The target was a nucleotidyltransferase from an unclassified Chloroflexota bacterium, or possibly one domain of it.

Target sequence: MKKEKIAESNLSLVQKFKQRLSAITGDVQIILFGSTARGDATEGSDIDICIIVPNLDRNIRDIILEIAWELSFEGGRVIAPVIVERKEIETGLLRFSPFFQTVTKEGIRV

The site was mostly helical, and the binder was a 113-residue nanobody, numbered sequentially rather than by an antibody scheme.

Starting nanobody: QVQLQESGGGLVQPGGSLRLSCAASGTILRLYPYGWYRQAPGKERELVASISPRGRTKYAESVEGRFTISRDNVKNTLYLQMNSLKPEDTAMYYCRDFRSGSWGQGTQVTVSS

Folding the sequences together gives this model.
């Protein structure tokens, strides 16, 4: 399969995700990571994204998960969001976690 | 840590019905998207039904109108009601937690004419 075409398709889906989320809440950052960011995604790969929101509550979390579900069905691949609050990265201990170090090392800002 | 256990498969005649169950632990069904996949011999797994955290449902065209995905949030169990079964529905059926990517072990459905 053409891996370059898979990566382009995955990025396009994430850009659509950002567009829909931005219409509801502003000032969000989306970082693509995992196999798509490394360039080794296949047709069966999930699309891993880290979503950094200014304020995390149950309502915004549910909105993000619902958009991810809808676009996953449309795109034929699972969008797997990891949702973090901005302060946890800027001043909290999450910025030192192995997860966030991976996102920082290989992630692509969308 | 997410564990998914499918059950309810079996042998059924064309036109018959089965209800599959997926008992979940280490997760909360209401909070995350879930789906039922199937894999026929020699084919890749395909998504046949999914349910969003808010309870919206979507189905593959091949099963729409015949299959119904649902959940019981008290029992933390996902269901797939399969009606008007056809031989082409023969497959191993899996549930999947979309957040963790975890799969169950599968339950076999065989529709034999």
């Amino acid at each position: 399969m053409k891996k370059e075409k898979i990566a382009e398709s995955n990025l396009s889906l994430v850009q659509k995700f950002k567009q829909r989320l931005s219409a509801i809440t502003g000032d969000v950052q989306i970082i693509l990571f995992g196999s798509t960011a490394r360039g080794d995604a296949t047709e069966g790969s999930d699309i891993d994204i880290c979503i950094i929101v200014p304020n995390l509550d149950r309502n915004i979390r549910d909105i993000i998960l619902e958009i991810a579900w809808e676009l996953s069905f449309e795109g034929g691949r699972v969008i797997a969001p990891v949702i973090v609050e901005r302060k946890e990265i800027e001043t909290g201990l999450l910025r030192f976690s192995p997860f966030f170090q991976t996102v920082t090392k290989e992630g692509i800002r969308v | 840590q997410v564990q998914l256990q499918e059950s309810g498969g079996g042998l059924v005649q064309p036109g018959g019905s089965l209800r599959l169950s997926c008992a979940a632990s280490g997760t909360i069904l209401r909070l995350y998207p879930y789906g039922w996949y199937r894999q026929a011999p020699g084919k890749e797994r395909e998504l046949v039904a999914s349910i969003s955290p808010r309870g919206r449902t979507k189905y593959a065209e091949s099963v729409e109108g015949r299959f119904t995905i649902s959940r019981d949030n008290v029992k933390n169990t996902l269901y797939l009601q399969m009606n008007s079964l056809k031989p082409e529905d023969t497959a191993m059926y899996y549930c999947r937690d979309f957040r963790s990517g975890s799969w169950g072990q599968g339950t076999q459905v065989t529709v034999s004419s």

The target's helical surface presented basic R58 and R61, acidic D62, E66 and E70, and hydrophobic L65, W69 and F73, along with S72. Target D46 and V78 lay in loops. Nothing was assayed, and all structures and binding effects were computed. Each mutant was made from the current lead, initially the starting nanobody, and compared with it.

Mutant P33A+S50D altered the binder's CDR1 proline, which rested against target W69, and a CDR2 serine hydrogen-bonded to the same tryptophan. The predicted effect on binding was strongly unfavorable. No reliable complex emerged. Burying a carboxylate beside an aromatic ring may have been costly, although the two changes were not separated.

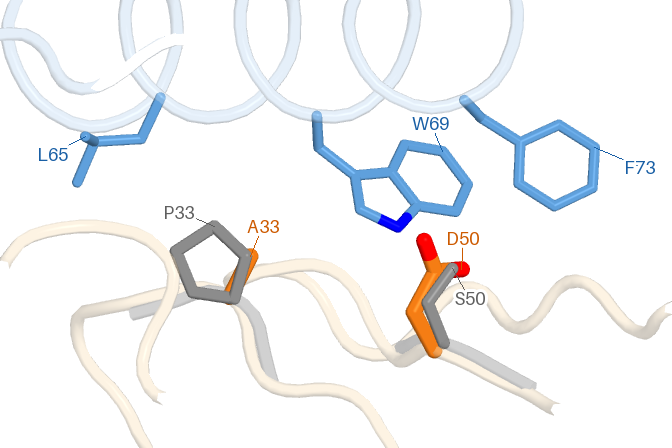
P33A+S50D near target L65, W69 and F73, with old side chains in gray, new ones in orange and target residues in blue. Each close-up shows one of several predicted models, with close polar atoms joined by dashes; only those that persist from model to model count as bonds in the text.

In CDR2, P53R+R54Y replaced a proline that grazed target L65 and E66 and an arginine that lay against E66 and made a backbone hydrogen bond to it. The pair was expected to lower affinity sharply. The binder's placement became uncertain, possibly because the loop lost the proline's rigidity or gained an ill-fitting ring.

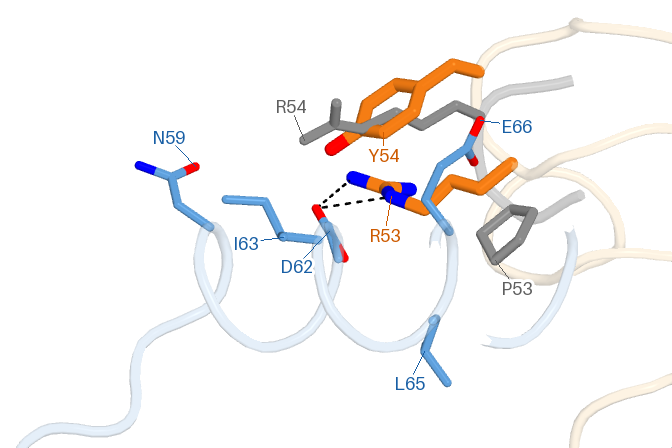
P53R+R54Y near target D62, L65 and E66.

P53L+R56F+R96K changed that proline and two binder arginines: R56 bridged target E66 and E70 while lying on W69, and R96 in CDR3 paired with target D46. When these changes were introduced, modelled binding weakened. No dependable contacts could be assigned, but phenylalanine cannot form salt bridges, and lysine may have reached D46 less well.

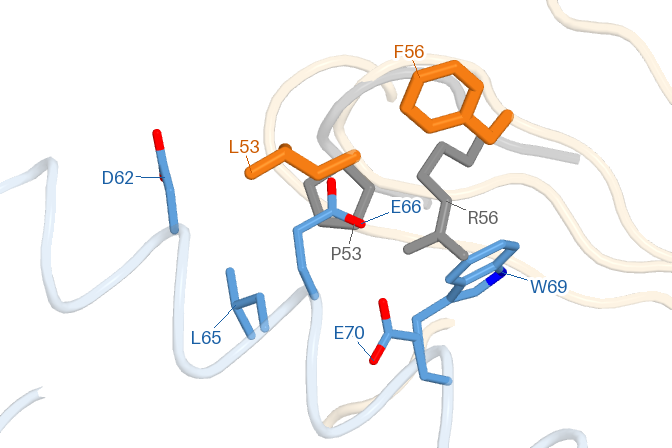
P53L+R56F near target L65, E66, W69 and E70.

S52P+R54K involved two binder residues that met target E66, with S52 hydrogen-bonding to it and also touching W69. The mutant appeared to bind far less tightly in the prediction. Its orientation was unresolved. Proline, which removes the hydroxyl and constrains the backbone, was a likelier cause than the charge-preserving lysine.

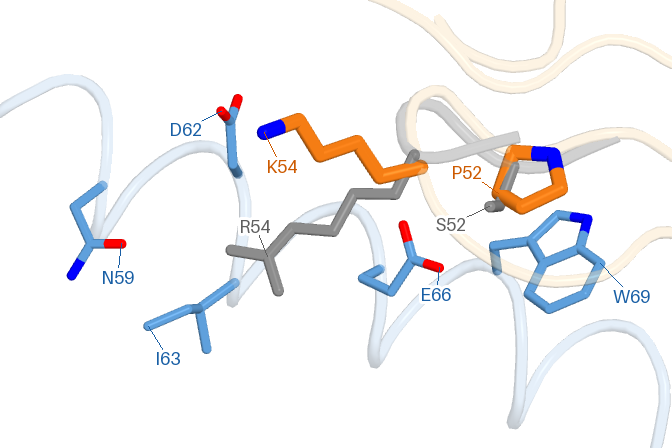
S52P+R54K laid onto the earlier design's pose, near target D62, E66 and W69.

P33R+R56E replaced two binder residues resting on target W69, of which R56 also paired with E66 and E70. The result was predicted to be a much inferior binder. It had no well-defined binding mode. Glutamate would be expected to repel both acidic partners, and arginine may have been too bulky at position 33.

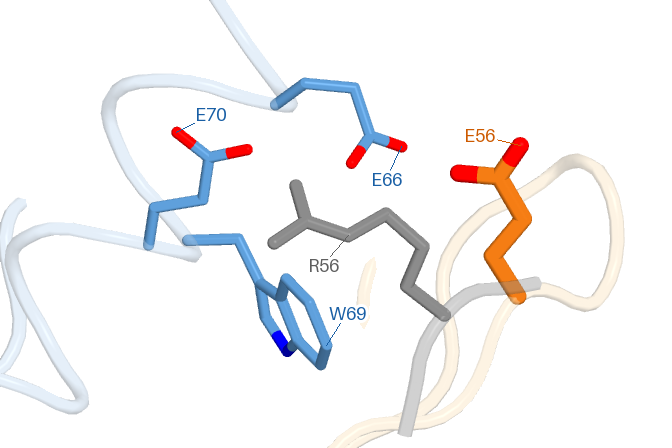
R56E near target E66, W69 and E70.

I51W+S52M+T57K changed binder S52, the hydrogen-bond partner of target E66, and two CDR2 residues that only brushed W69. The computed effect was highly unfavorable, and the complex could not be modelled with assurance. Methionine cannot replace the hydroxyl's bond, and tryptophan may have crowded the loop.

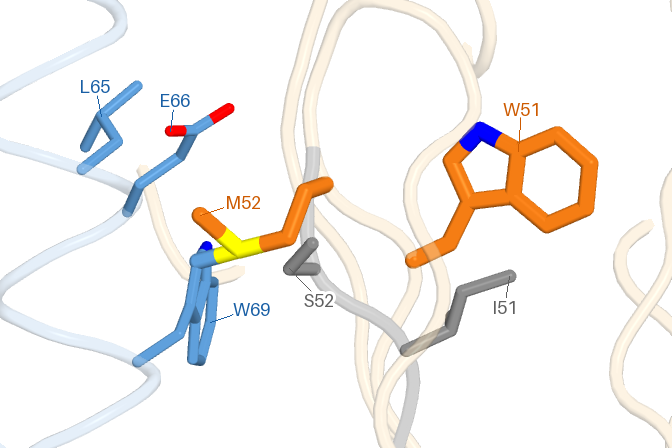
I51W+S52M near target L65, E66 and W69.

P33A+I51Q+S52D altered three binder residues around target W69, with I51 contributing little contact and S52 also bonding to E66. These changes were expected to reduce affinity greatly. No trustworthy interface remained. Aspartate would have faced E66 with a like charge, a plausible but unisolated cause.

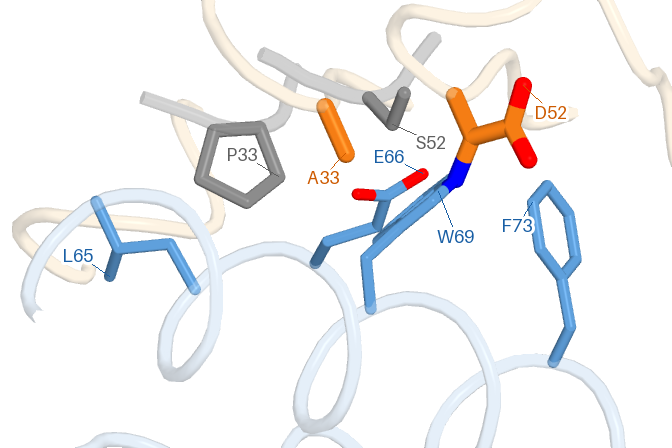
P33A+S52D near target E66 and W69.

L31I+T57Y+K58F replaced binder L31, marginally in contact with target R61 and L65, T57 at the edge of W69, and K58, which lay across W69 and F73. With these changes, predicted binding was weakened. The docking was ambiguous. A flexible, positive lysine may have suited this aromatic patch, with its acidic border, better than a rigid ring.

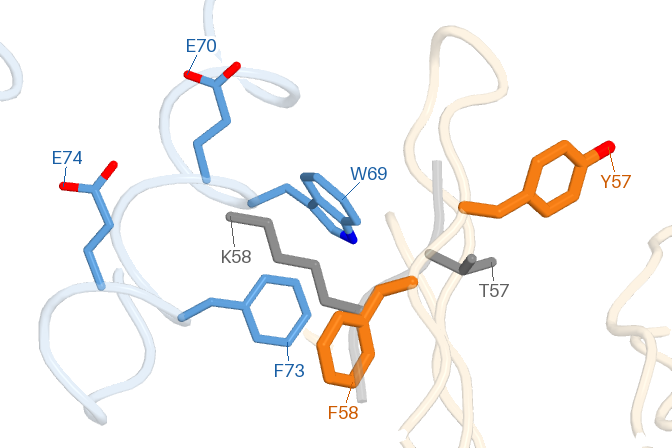
T57Y+K58F near target W69, E70 and F73.

S52N+F98W+G101L combined a change at the serine bonded to target E66 with two in CDR3, where F98 contacted target V78 and G101 skimmed D46. The mutant appeared to bind about as tightly in the model and was not retained. Binder N52 kept the serine's contacts, W98 extended to target W69 and S72, and L101 had no stable partner. Binder S50 and K58 gained contacts with target F73 and E70, respectively, while binder Y32 lost L65 and R54 lost E66. Gains and losses may have cancelled.

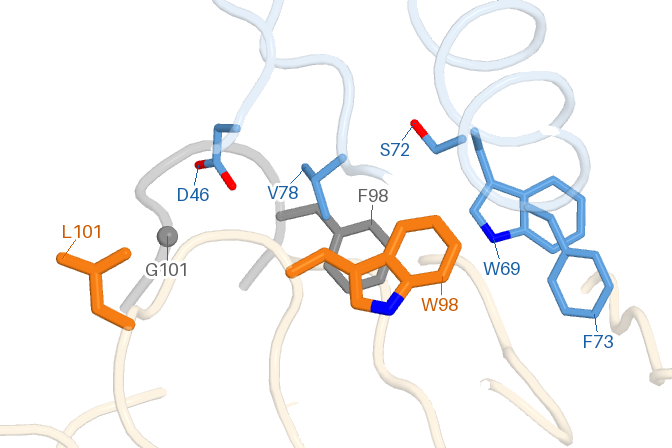
F98W+G101L near target D46, W69, S72 and V78.

P33S+R99N replaced the proline against target W69 and a CDR3 arginine with no persistent target contact. The mutant was predicted to be a superior binder and became the current lead. Binder S33 still contacted W69, N99 lightly touched target P81, and binder L31 gained a backbone hydrogen bond to target R61. Removing the proline may have let CDR1 settle, although R99N could also have contributed.

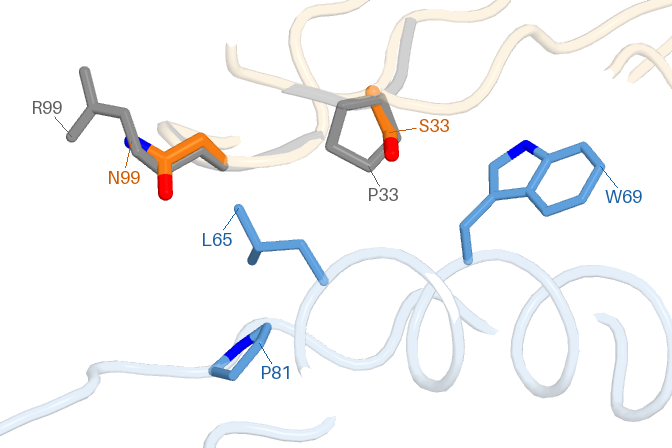
P33S+R99N near target L65, W69 and P81.

L31F+F98W enlarged the binder residue newly bonded to target R61 and the one against target V78. The predicted effect was strongly favorable, and both changes were carried forward. Binder F31 made only glancing contacts with target R58, R61 and L65, without the backbone bond, whereas W98 spanned W69, S72 and V78. Binder S50 gained target F73, and binder Y32 lost L65. The indole's broader packing was the likelier source of the gain. However, F98W had also been part of a neutral mutant, so its value may have depended on the accompanying changes.

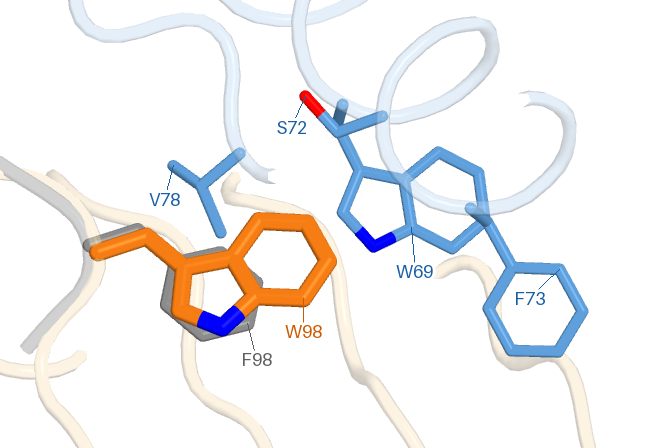
F98W near target W69, S72, F73 and V78.

S52L+R56T changed the binder serine bonded to target E66 and the arginine bridging E66 and E70, both of which also touched W69. The pair was expected to lower affinity substantially. No convincing arrangement was found, consistent with the loss of polar partners for these glutamates.

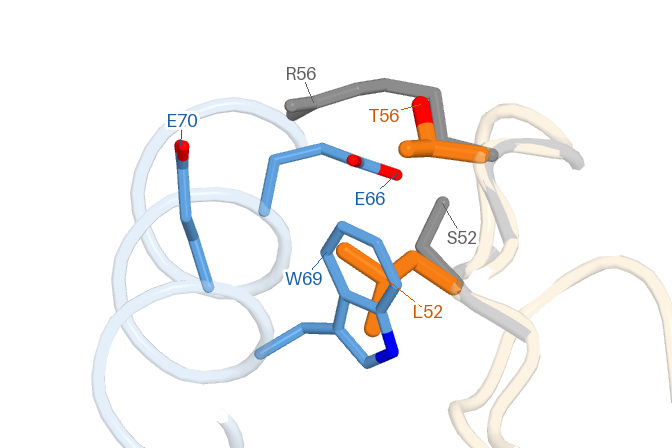
S52L+R56T laid onto the earlier design's pose, near target E66, W69 and E70.

S50N+S52I+K58P altered binder S50, which bonded to target W69 and touched F73, S52 beside E66, and K58, which covered both aromatic residues and by then formed a salt bridge with E70. On their introduction, computed binding was severely weakened. The geometry was indeterminate. Isoleucine and proline could not supply the lost polar interactions, and proline may have distorted the binder's backbone.

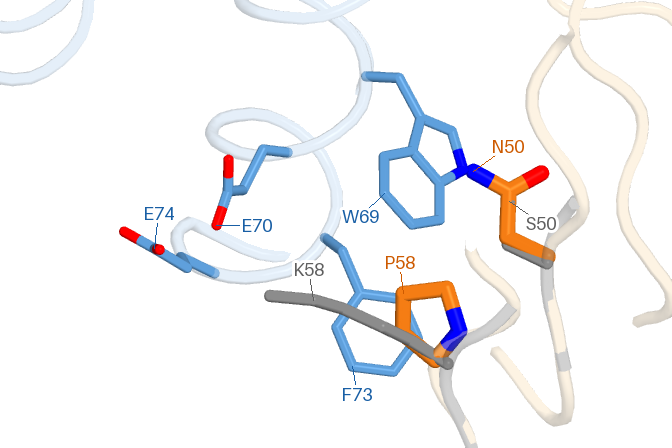
S50N+K58P laid onto the earlier design's pose, near target W69, E70 and F73.

S50Y+R56V+K58F replaced three binder residues surrounding target W69, including both basic partners of E70. The mutant appeared to bind much less tightly in the prediction and could not be positioned reliably. Added hydrophobic bulk apparently did not compensate for the lost charges, and tyrosine may not have fitted the serine's space.

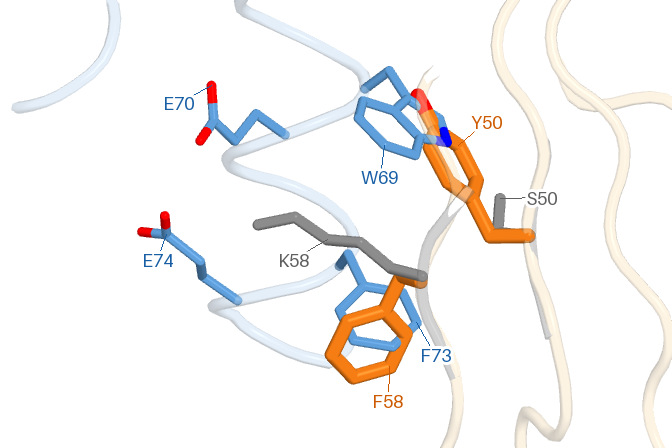
S50Y+K58F laid onto the earlier design's pose, near target W69, E70 and F73.

I28D+F31E+R54K changed a CDR1 residue with no regular target contact, the phenylalanine loosely adjoining target R58, R61 and L65, and the arginine against target E66. The mutant was predicted to be a better binder and became the current lead. Binder E31 formed salt bridges with R58 and R61 and restored the backbone bond to R61. Binder K54 kept the E66 contacts and added target D62, while D28 made no lasting contact. Binder R30 also no longer sat close to the like-charged target R58. Better charge matching probably explained the gain, although no change was tested alone.

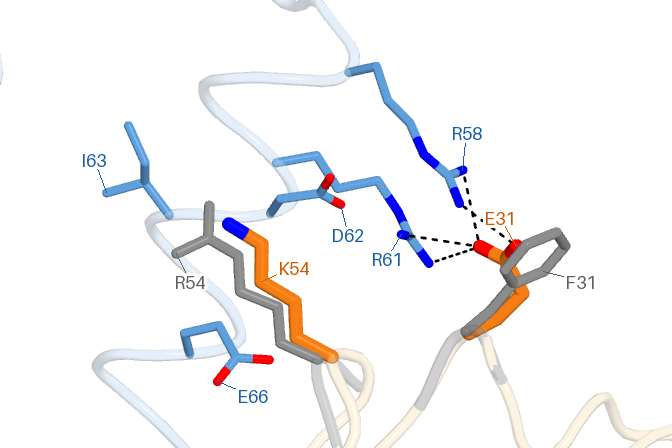
F31E+R54K near target R58, R61, D62 and E66.

E31V+I51L replaced the binder glutamate paired with target R58 and R61 and the isoleucine at the margin of W69. The computed effect was unfavorable, and the current lead was kept. Binder V31 only grazed R61 and L65, L51 remained peripheral, and K54 lost target D62. New packing of binder Y32 on target L65, and of binder P53 on L65 and E66, apparently failed to offset the lost salt bridges.

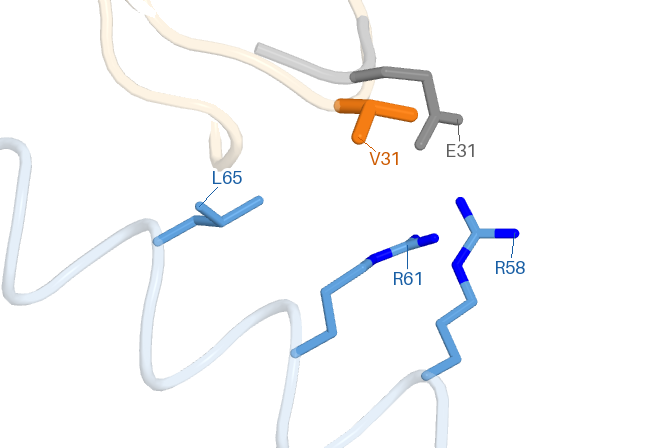
E31V near target R58, R61 and L65.

The best design thus carried I28D+L31E+P33S+R54K+F98W+R99N relative to the start. It was predicted to bind far better than the starting nanobody, with a confidently modelled interface, although framework E44 lay near the like-charged target E43.

Final nanobody: QVQLQESGGGLVQPGGSLRLSCAASGTDLREYSYGWYRQAPGKERELVASISPKGRTKYAESVEGRFTISRDNVKNTLYLQMNSLKPEDTAMYYCRDWNSGSWGQGTQVTVSS

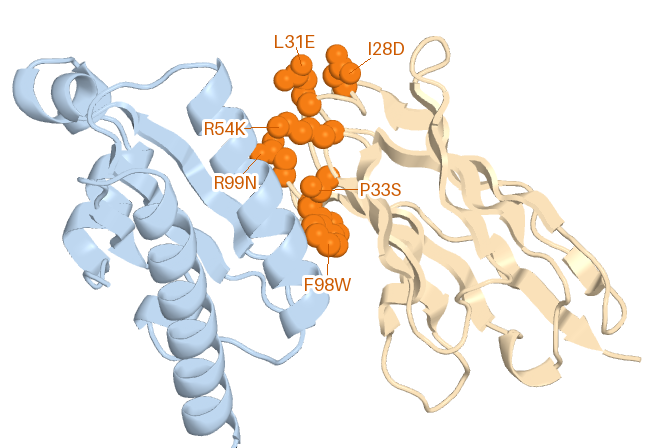
The final complex, with the target in pale blue, the binder in pale orange and side chains differing from the start as orange spheres.

Overall, the predictions favored a binder that enclosed target W69 and matched the charges around it. At the center, they favored small residues at binder positions 33 and 50, a compact, neutral hydrogen-bond donor at 52 (serine, with asparagine apparently tolerated), and tryptophan at 98 reaching target W69, S72 and V78. Binder L47, S50 and K58 covered target F73. Around this core, the preferred arrangement set basic binder residues at 54, 56 and 58 along target D62, E66 and E70, binder R96 against target D46, and an acidic residue at 31 against target R58 and R61.

The predictions argued against acidic residues facing target E66 or E70, bulky or hydrophobic replacements for the CDR2 serines, removal of the positive charge at binder 56 or 58, and new prolines in CDR2. Because every mutant combined changes, these preferences remained inferences about the individual positions.